A nanobody on the helix-and-strand face of 14 kDa phosphohistidine phosphatase

The target is 14 kDa phosphohistidine phosphatase from Lophotrochozoa, an enzyme that removes phosphate from phosphorylated histidine. The binder is a nanobody, a single antibody domain that reaches its target mainly through three loops, CDR1 to CDR3.

Target: MAVHTVASCQAVVTETMPGKTAPVNPKLAQVPTVQIDASGTFKYILCKIYEGNNTSDYKYIVRGTADANFHADIYDYLDANLEAEGISCECVGGGKITHDPENKSITIFGKSQAYGPANHATTAGLLEEHFSDYTSITWSD
Starting binder: QVQLQESGGGLVQPGGSLRLSCAASGSTSDILAMGWYRQPPGKQREWVATIWKGGYTFYADSVKGRFAISRDNAKNTVYLQMNDLKPEDTAVYYCNAGRGKILSWGQGTQVTVSS

Predicted complex (target, then binder):
Amino acid sequence: MAVHTVASCQAVVTETMPGKTAPVNPKLAQVPTVQIDASGTFKYILCKIYEGNNTSDYKYIVRGTADANFHADIYDYLDANLEAEGISCECVGGGKITHDPENKSITIFGKSQAYGPANHATTAGLLEEHFSDYTSITWSD
Amino acid sequence: QVQLQESGGGLVQPGGSLRLSCAASGSTSDILAMGWYRQPPGKQREWVATIWKGGYTFYADSVKGRFAISRDNAKNTVYLQMNDLKPEDTAVYYCNAGRGKILSWGQGTQVTVSS
């Protein structure tokens, strides 16, 4: 069994925010982290959003809806609105989500033909934070 | 090629209600989503609510539970019912419509919440 220790100085000084506890840019903070349909099976995209060239000032967001025929439809609307506010948006992959609110469960799977597979583990982490009362958030590659 | 016209803004006391309308005309069959945005005095425009063609809705945290977005597909019109209005809701409210990569914007309607 490996024992893990945290070096206190490094934890205070440097934080590259994979999983993104919070962006420092208030413009990015105002963009909702998760917007997915309340139920059903639908396409989703995982996007990285940022402003300027500050690589430590970015945020991941999740968008999904059954009302989109293609992953690109979700991206095009998202990117157009963010661009109008001066925010750059990079789609880093897609897939599907099955959202079952009756059982408090979410399943993440598949890929986008246009964008390839998202890192579903990253998406799961964002959904766990957003749906903190859910008992089952799982994913498969 | 999509034209949007907002209406329904005005002056209202805190705690009051307003209903904004956004009528779409032109090539509306390609619209998959419509949204409401607002620009408070001296601030950048911010997202308020979105409705997708099939009826799914999303709200900014600052308006959740007070505002309701809805759509009348027969009239190509999107509404924003605003209840329990607060001074910080004062802004010009804009409707937009997404068609592929292209956004169309309305000209805006002023909402002022003042005691």

Residues are numbered sequentially along each chain as shown, not by an antibody scheme. Every structure and every binding effect described here was computed; nothing was measured.

The target site joined a helical face (D73, D76, Y77, A80, N81, E85) to a strand edge (Q35, I36) and nearby loops (P32, D37, D67). Much of it was acidic, with Y77 as a broad aromatic surface in the middle. In the starting binder, CDR2 lay over the strand edge and D67, while CDR3 lay along the helix. A33 and L32 of CDR1 met Y77 and D73. From the framework, R45 paired with E85, Y37 hydrogen-bonded to N81, and W47 packed against P32 and Q35. Each mutant below was compared with the current lead, which at first was this starting binder.

1. The first mutant combined G55S, F58Y and K101R. In the lead, binder G55 only grazed the target's D67, F58 packed on Q35 and I36, and K101 made a salt bridge with D76. The triple variant was predicted to bind the target about as well, so the lead stayed. S55 gained a backbone hydrogen bond to D67, Y58 added hydrogen bonds to D37 and to the backbone of D37 and G64, and R101 moved its salt bridge to D79. T50 lost its packing on Y77, which may have offset those gains.

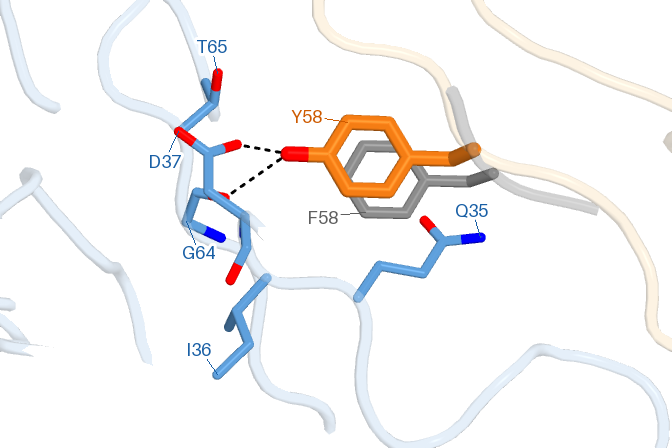
Close-up of the binder edit F58Y with target residues Q35, I36, D37, G64 and T65; the old side chain is gray, the new one orange and the target's residues blue. These views use one predicted model apiece and draw its polar contacts as dashes; some don't hold up in repeat predictions, and the text doesn't count them.

2. The next mutant carried G54V alone. G54, in CDR2, gave a backbone hydrogen bond to the target's D67. Here is the predicted call for G54V: binding is far down, and the lead was kept. V54 held that hydrogen bond and also packed on D67, so the contacts do not explain the drop. One possibility is that a bulkier side chain strains the loop where glycine had none.

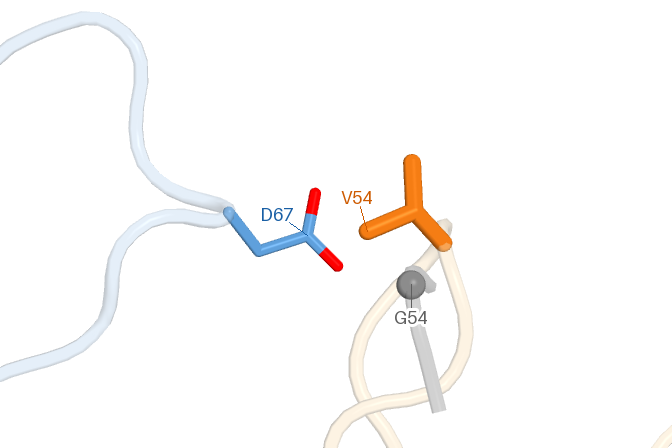
Close-up of the binder edit G54V with target residue D67.

3. One position along, G55A added a single methyl group where G55 had come close to D67 without a firm contact. Affinity annotation (G55A): no predicted departure from the current lead, which remained in place. A55 gained a backbone hydrogen bond to D67. D67 was already well contacted by the binder, so one more bond may have added little.

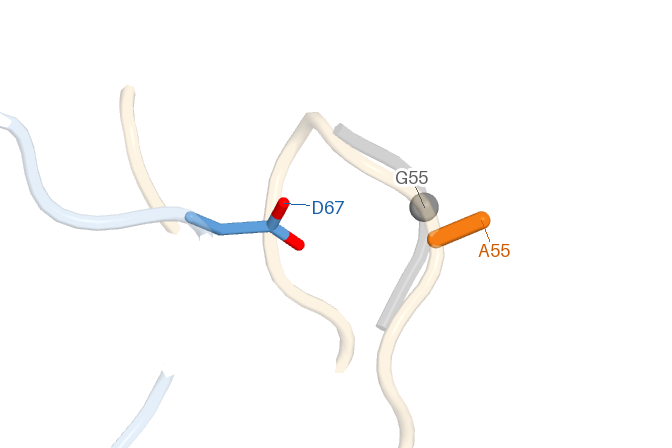
Close-up of the binder edit G55A with target residue D67.

4. In CDR3, L103A shortened a side chain that packed on the target's Y77, A80 and N81. The L103A variant was predicted to bind the target far worse, and the lead did not change. A103 touched only A80, and N96 lost its hydrogen bond to Y77, while W105 picked up packing on A84. The likely reason is lost greasy surface against the helix.

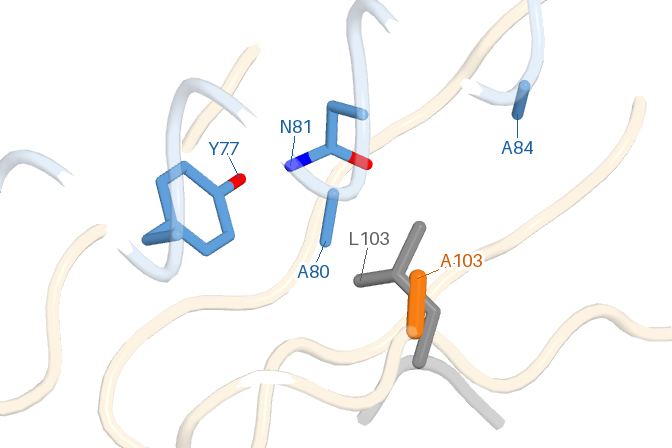
Close-up of the binder edit L103A with target residues Y77, A80, N81 and A84.

5. Another CDR2 mutant joined K53L, G55A and F58E. K53 and G55 lay near D67 without firm contact, and F58 packed on Q35 and I36. Here is the predicted call for K53L + G55A + F58E: binding is far down, so the lead stood. The model could not place this mutant reliably, so its contacts cannot be read. G55A had been neutral alone, which points toward the other two edits. A negative glutamate near D37 is a plausible problem.

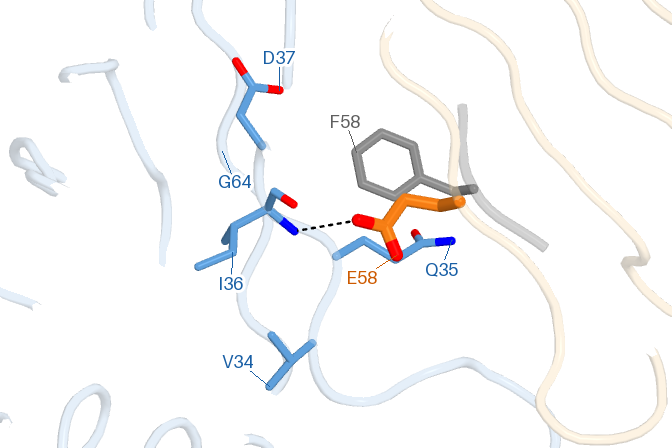
Close-up of the binder edit F58E with target residues V34, Q35, I36, D37 and G64.

6. T50V, G54P and N96H came together. T50 packed on Y77, G54 gave its backbone hydrogen bond to D67, and N96 hydrogen-bonded to Y77 and N81. Affinity annotation (T50V + G54P + N96H): a large predicted decline from the current lead, which was retained. No dependable pose came out, and the three effects cannot be separated. Proline's rigidity at G54 is one candidate cause.

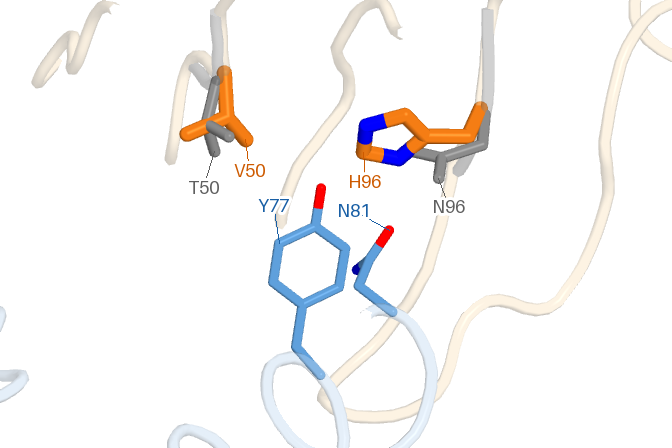
Close-up of the binder edits N96H and T50V, laid onto the earlier design's pose, with target residues Y77 and N81.

7. This mutant held Y56H, F58L and G98D. Y56 packed on D37 and D67, F58 on Q35 and I36, and G98 sat close to Y77. The triple variant was predicted to bind the target far worse, leaving the lead as it was. Its placement was too uncertain to interpret. Two aromatic side chains had been given up for smaller ones and a negative charge added near an acidic surface; any of these could have contributed.

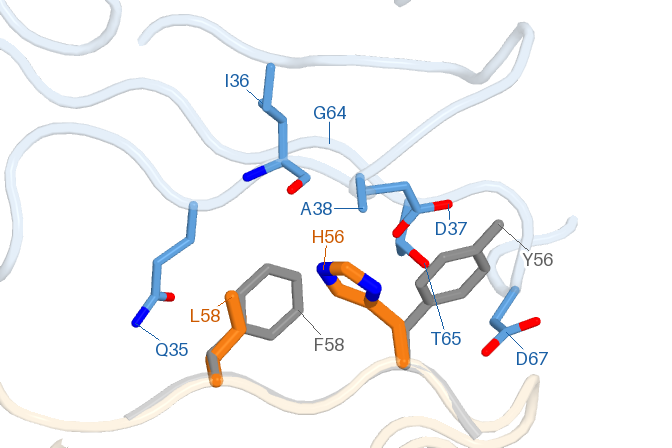
Close-up of the binder edits Y56H and F58L, laid onto the earlier design's pose, with target residues Q35, I36, D37, A38, G64, T65 and D67.

8. L103N returned to the CDR3 leucine over Y77, A80 and N81, this time with a polar side chain. Here is the predicted call for L103N: binding is far down, with no change of lead. The model gave no trustworthy pose. Asparagine lacks leucine's greasy bulk, which probably matters against this part of the helix.

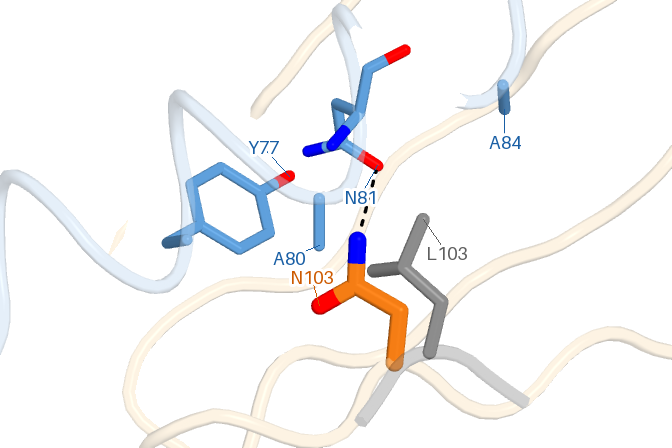
Close-up of the binder edit L103N with target residues Y77, A80, N81 and A84.

9. T50V, now tested alone, swapped a hydroxyl for a methyl group at a CDR2 residue packed on Y77. Affinity annotation (T50V): a predicted decline from the current lead, so the lead was kept. V50 still packed on Y77, but N96 lost its hydrogen bond to the same tyrosine, and that loss may account for the drop.

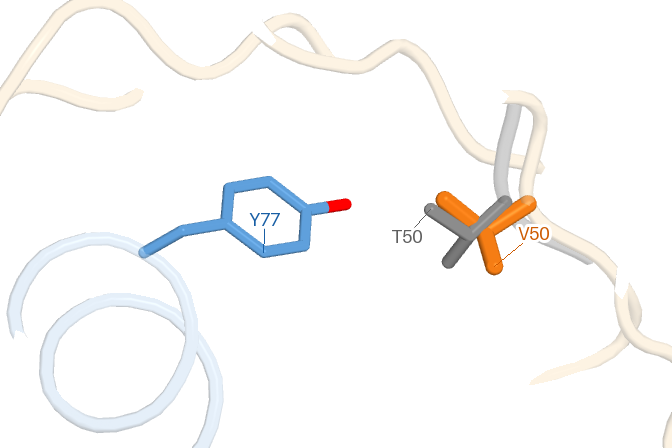
Close-up of the binder edit T50V with target residue Y77.

10. A33V enlarged the small CDR1 residue that packed on Y77. The A33V variant was predicted to bind the target far worse, and the lead held. The mutant could not be placed with confidence. Valine's extra bulk may simply not fit between the binder and the tyrosine.

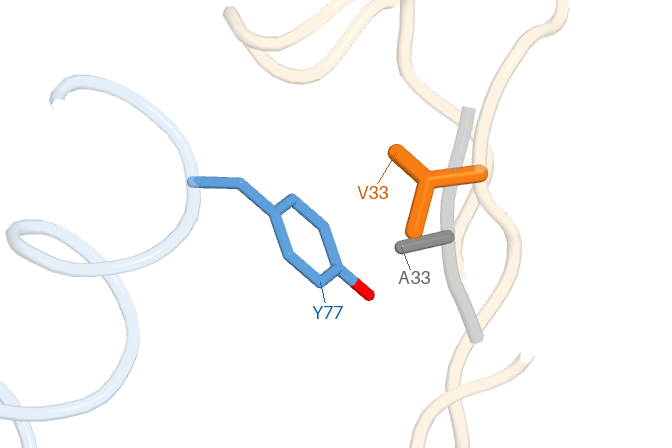
Close-up of the binder edit A33V with target residue Y77.

11. K53R, Y56F and G100H were made together. K53 lay near D67, Y56 packed on D37 and D67, and G100 sat near D76 and Y77. Here is the predicted call for K53R + Y56F + G100H: binding is down, and the lead was not replaced. F56 actually gained packing on A66 and a backbone hydrogen bond to D67. Elsewhere, N96 lost its hydrogen bond to Y77 and L103 its packing there. Those losses may outweigh the gains, though no single edit can be blamed.

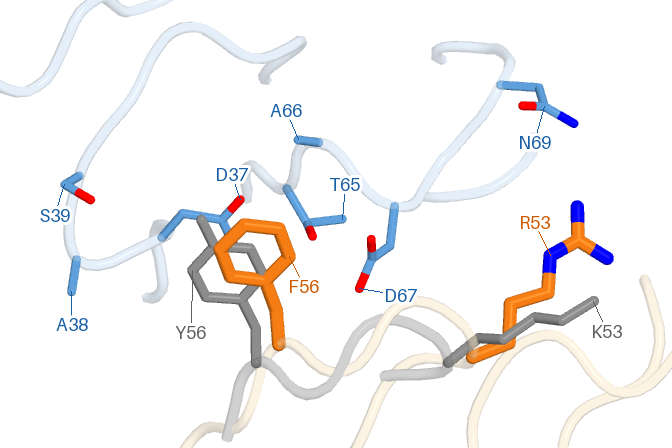
Close-up of the binder edits Y56F and K53R with target residues D37, A38, S39, T65, A66, D67 and N69.

12. Y56W put a larger aromatic ring system at the CDR2 position packed on D37 and D67. Affinity annotation (Y56W): a predicted improvement over the current lead, so this mutant became the new lead. W56 hydrogen-bonded to D37, added packing on A38, and gained a backbone hydrogen bond to D67. The larger surface, with a polar group to meet the aspartate, probably helped.

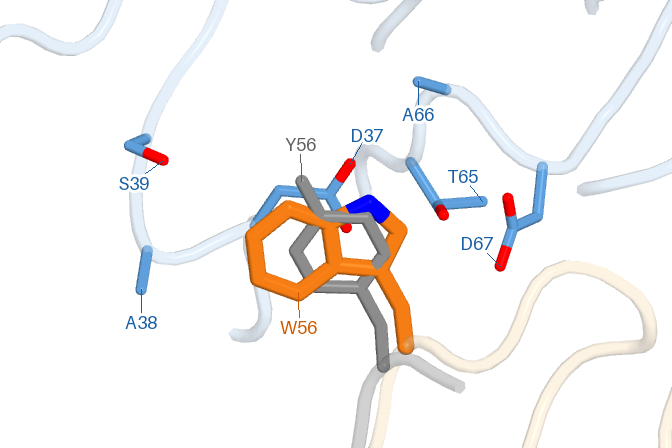
Close-up of the binder edit Y56W with target residues D37, A38, S39, T65, A66 and D67.

13. F58H was made on the W56 lead, where F58 packed on Q35, I36 and D37. The F58H variant was predicted to bind the target better, and it took over as lead. H58 kept packing on I36 but gave up Q35, and it gained a hydrogen bond to D37. W56 also packed on S39. A polar ring near an aspartate is a reasonable explanation.

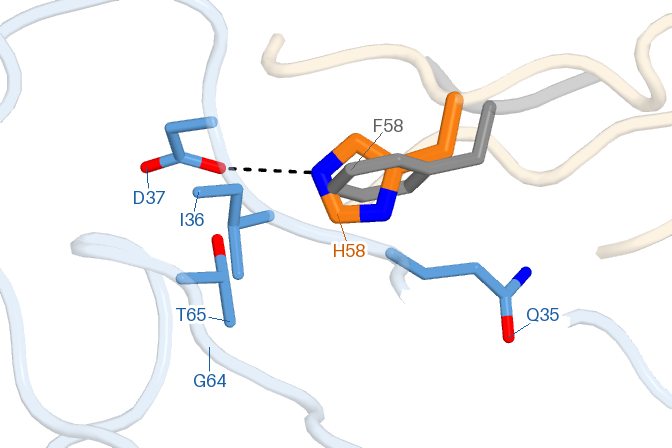
Close-up of the binder edit F58H with target residues Q35, I36, D37, G64 and T65.

14. L32F, N96A and L103I were combined on the new lead. L32 packed on D73, N96 hydrogen-bonded to Y77 and N81, and L103 packed on Y77, A80 and N81. Here is the predicted call for L32F + N96A + L103I: binding is far down, so the lead remained. No reliable pose was available. Alanine cannot replace asparagine's side-chain hydrogen bonds, but the other edits may share the blame.

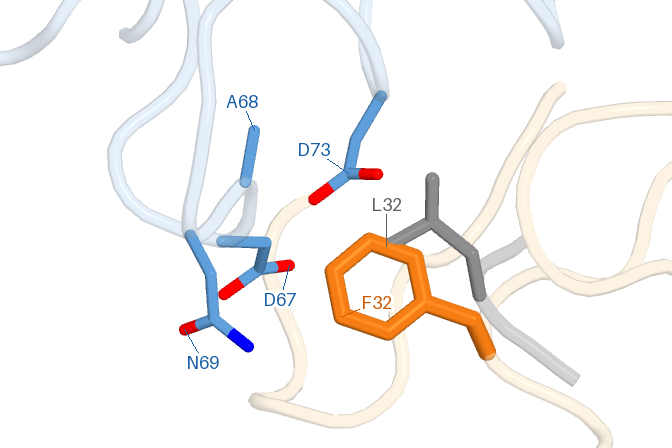
Close-up of the binder edit L32F with target residues D67, A68, N69 and D73.

15. G54R placed a long, positive side chain at the glycine whose backbone hydrogen-bonded to D67. Affinity annotation (G54R): a large predicted decline from the current lead, which was kept. The pose was not dependable. Opposite charge near D67 did not rescue the edit, perhaps because any side chain is too large here.

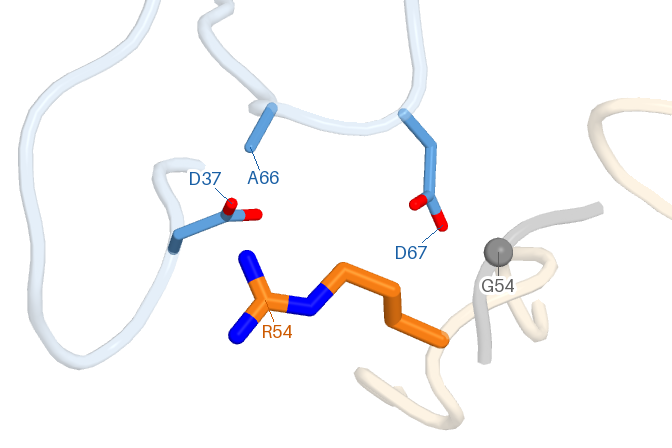
Close-up of the binder edit G54R with target residues D37, A66 and D67.

16. A33G removed the methyl group that packed on Y77. The A33G variant was predicted to bind the target far worse, so the lead stayed. G33 made only slight contact with Y77. L32 shifted from D73 to D67 and Y77, Y37 lost its packing on N81, and W52 lost D67. Glycine's missing side chain and greater flexibility may have loosened the fit.

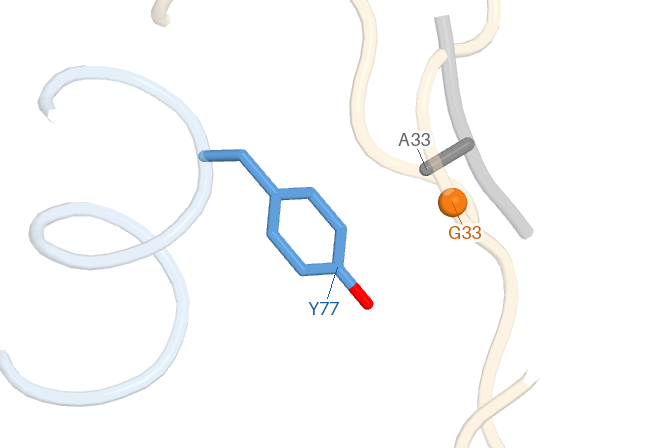
Close-up of the binder edit A33G with target residue Y77.

17. D30G, W56T and H58F were made together. D30, in CDR1, had no steady target contact; W56 covered D37, A38, S39 and D67; and H58 packed on I36 and hydrogen-bonded to D37. Here is the predicted call for D30G + W56T + H58F: binding is up, and this mutant became the lead. T56 hydrogen-bonded to D67 through both side chain and backbone, F58 again packed on Q35 and I36, and K101 formed a salt bridge with D76. Small, polar T56 may suit D67, but the edits were not separated.

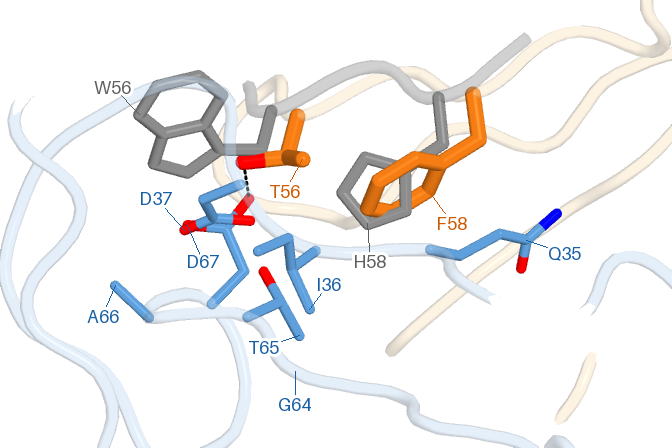
Close-up of the binder edits W56T and H58F with target residues Q35, I36, D37, G64, T65, A66 and D67.

That mutant was the best of the series, predicted to bind far better than the starting binder. It differs from the start only by D30G and Y56T, since position 58 returned to phenylalanine. Whether it truly binds is unknown.

Final binder: QVQLQESGGGLVQPGGSLRLSCAASGSTSGILAMGWYRQPPGKQREWVATIWKGGTTFYADSVKGRFAISRDNAKNTVYLQMNDLKPEDTAVYYCNAGRGKILSWGQGTQVTVSS

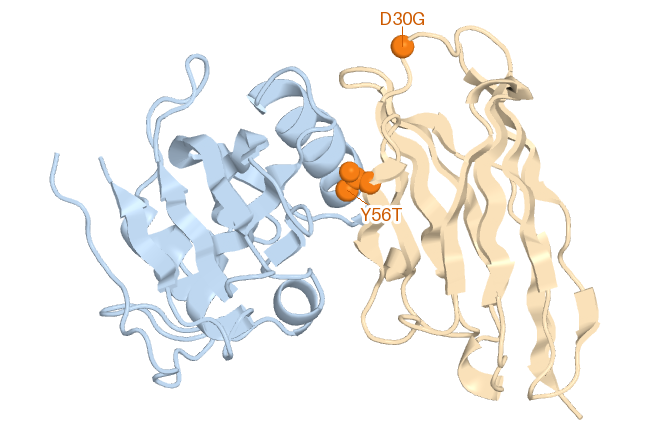
The whole final complex, with the target in pale blue, the binder in pale orange, and the side chains that differ from the start as orange spheres.

What does this target want from a binder? The predictions favor a greasy leucine at 103 against Y77, A80 and N81: alanine and asparagine each failed alone, while isoleucine was tried only in company. They favor alanine at 33, since both smaller glycine and larger valine cost heavily. Glycine at 54 looks worth keeping, as valine and arginine each failed alone. Threonine at 50 also beat valine. N96 hydrogen-bonds to Y77 and N81, and both mutants that replaced it fell sharply, though other edits were present.

Position 55 tolerates alanine. Position 56 is more open: tryptophan helped alone, and threonine was part of a winning combination. At 58, an aromatic ring is the safer choice; phenylalanine and histidine both appeared in leads, while glutamate and leucine appeared only in failed combinations. A positive residue at 101 can pair with the acidic helix, and R45 does the same with E85. Added negative charge near D37, D67 or D76 is best avoided, though that advice rests on charge and on combined edits, not on an isolated test.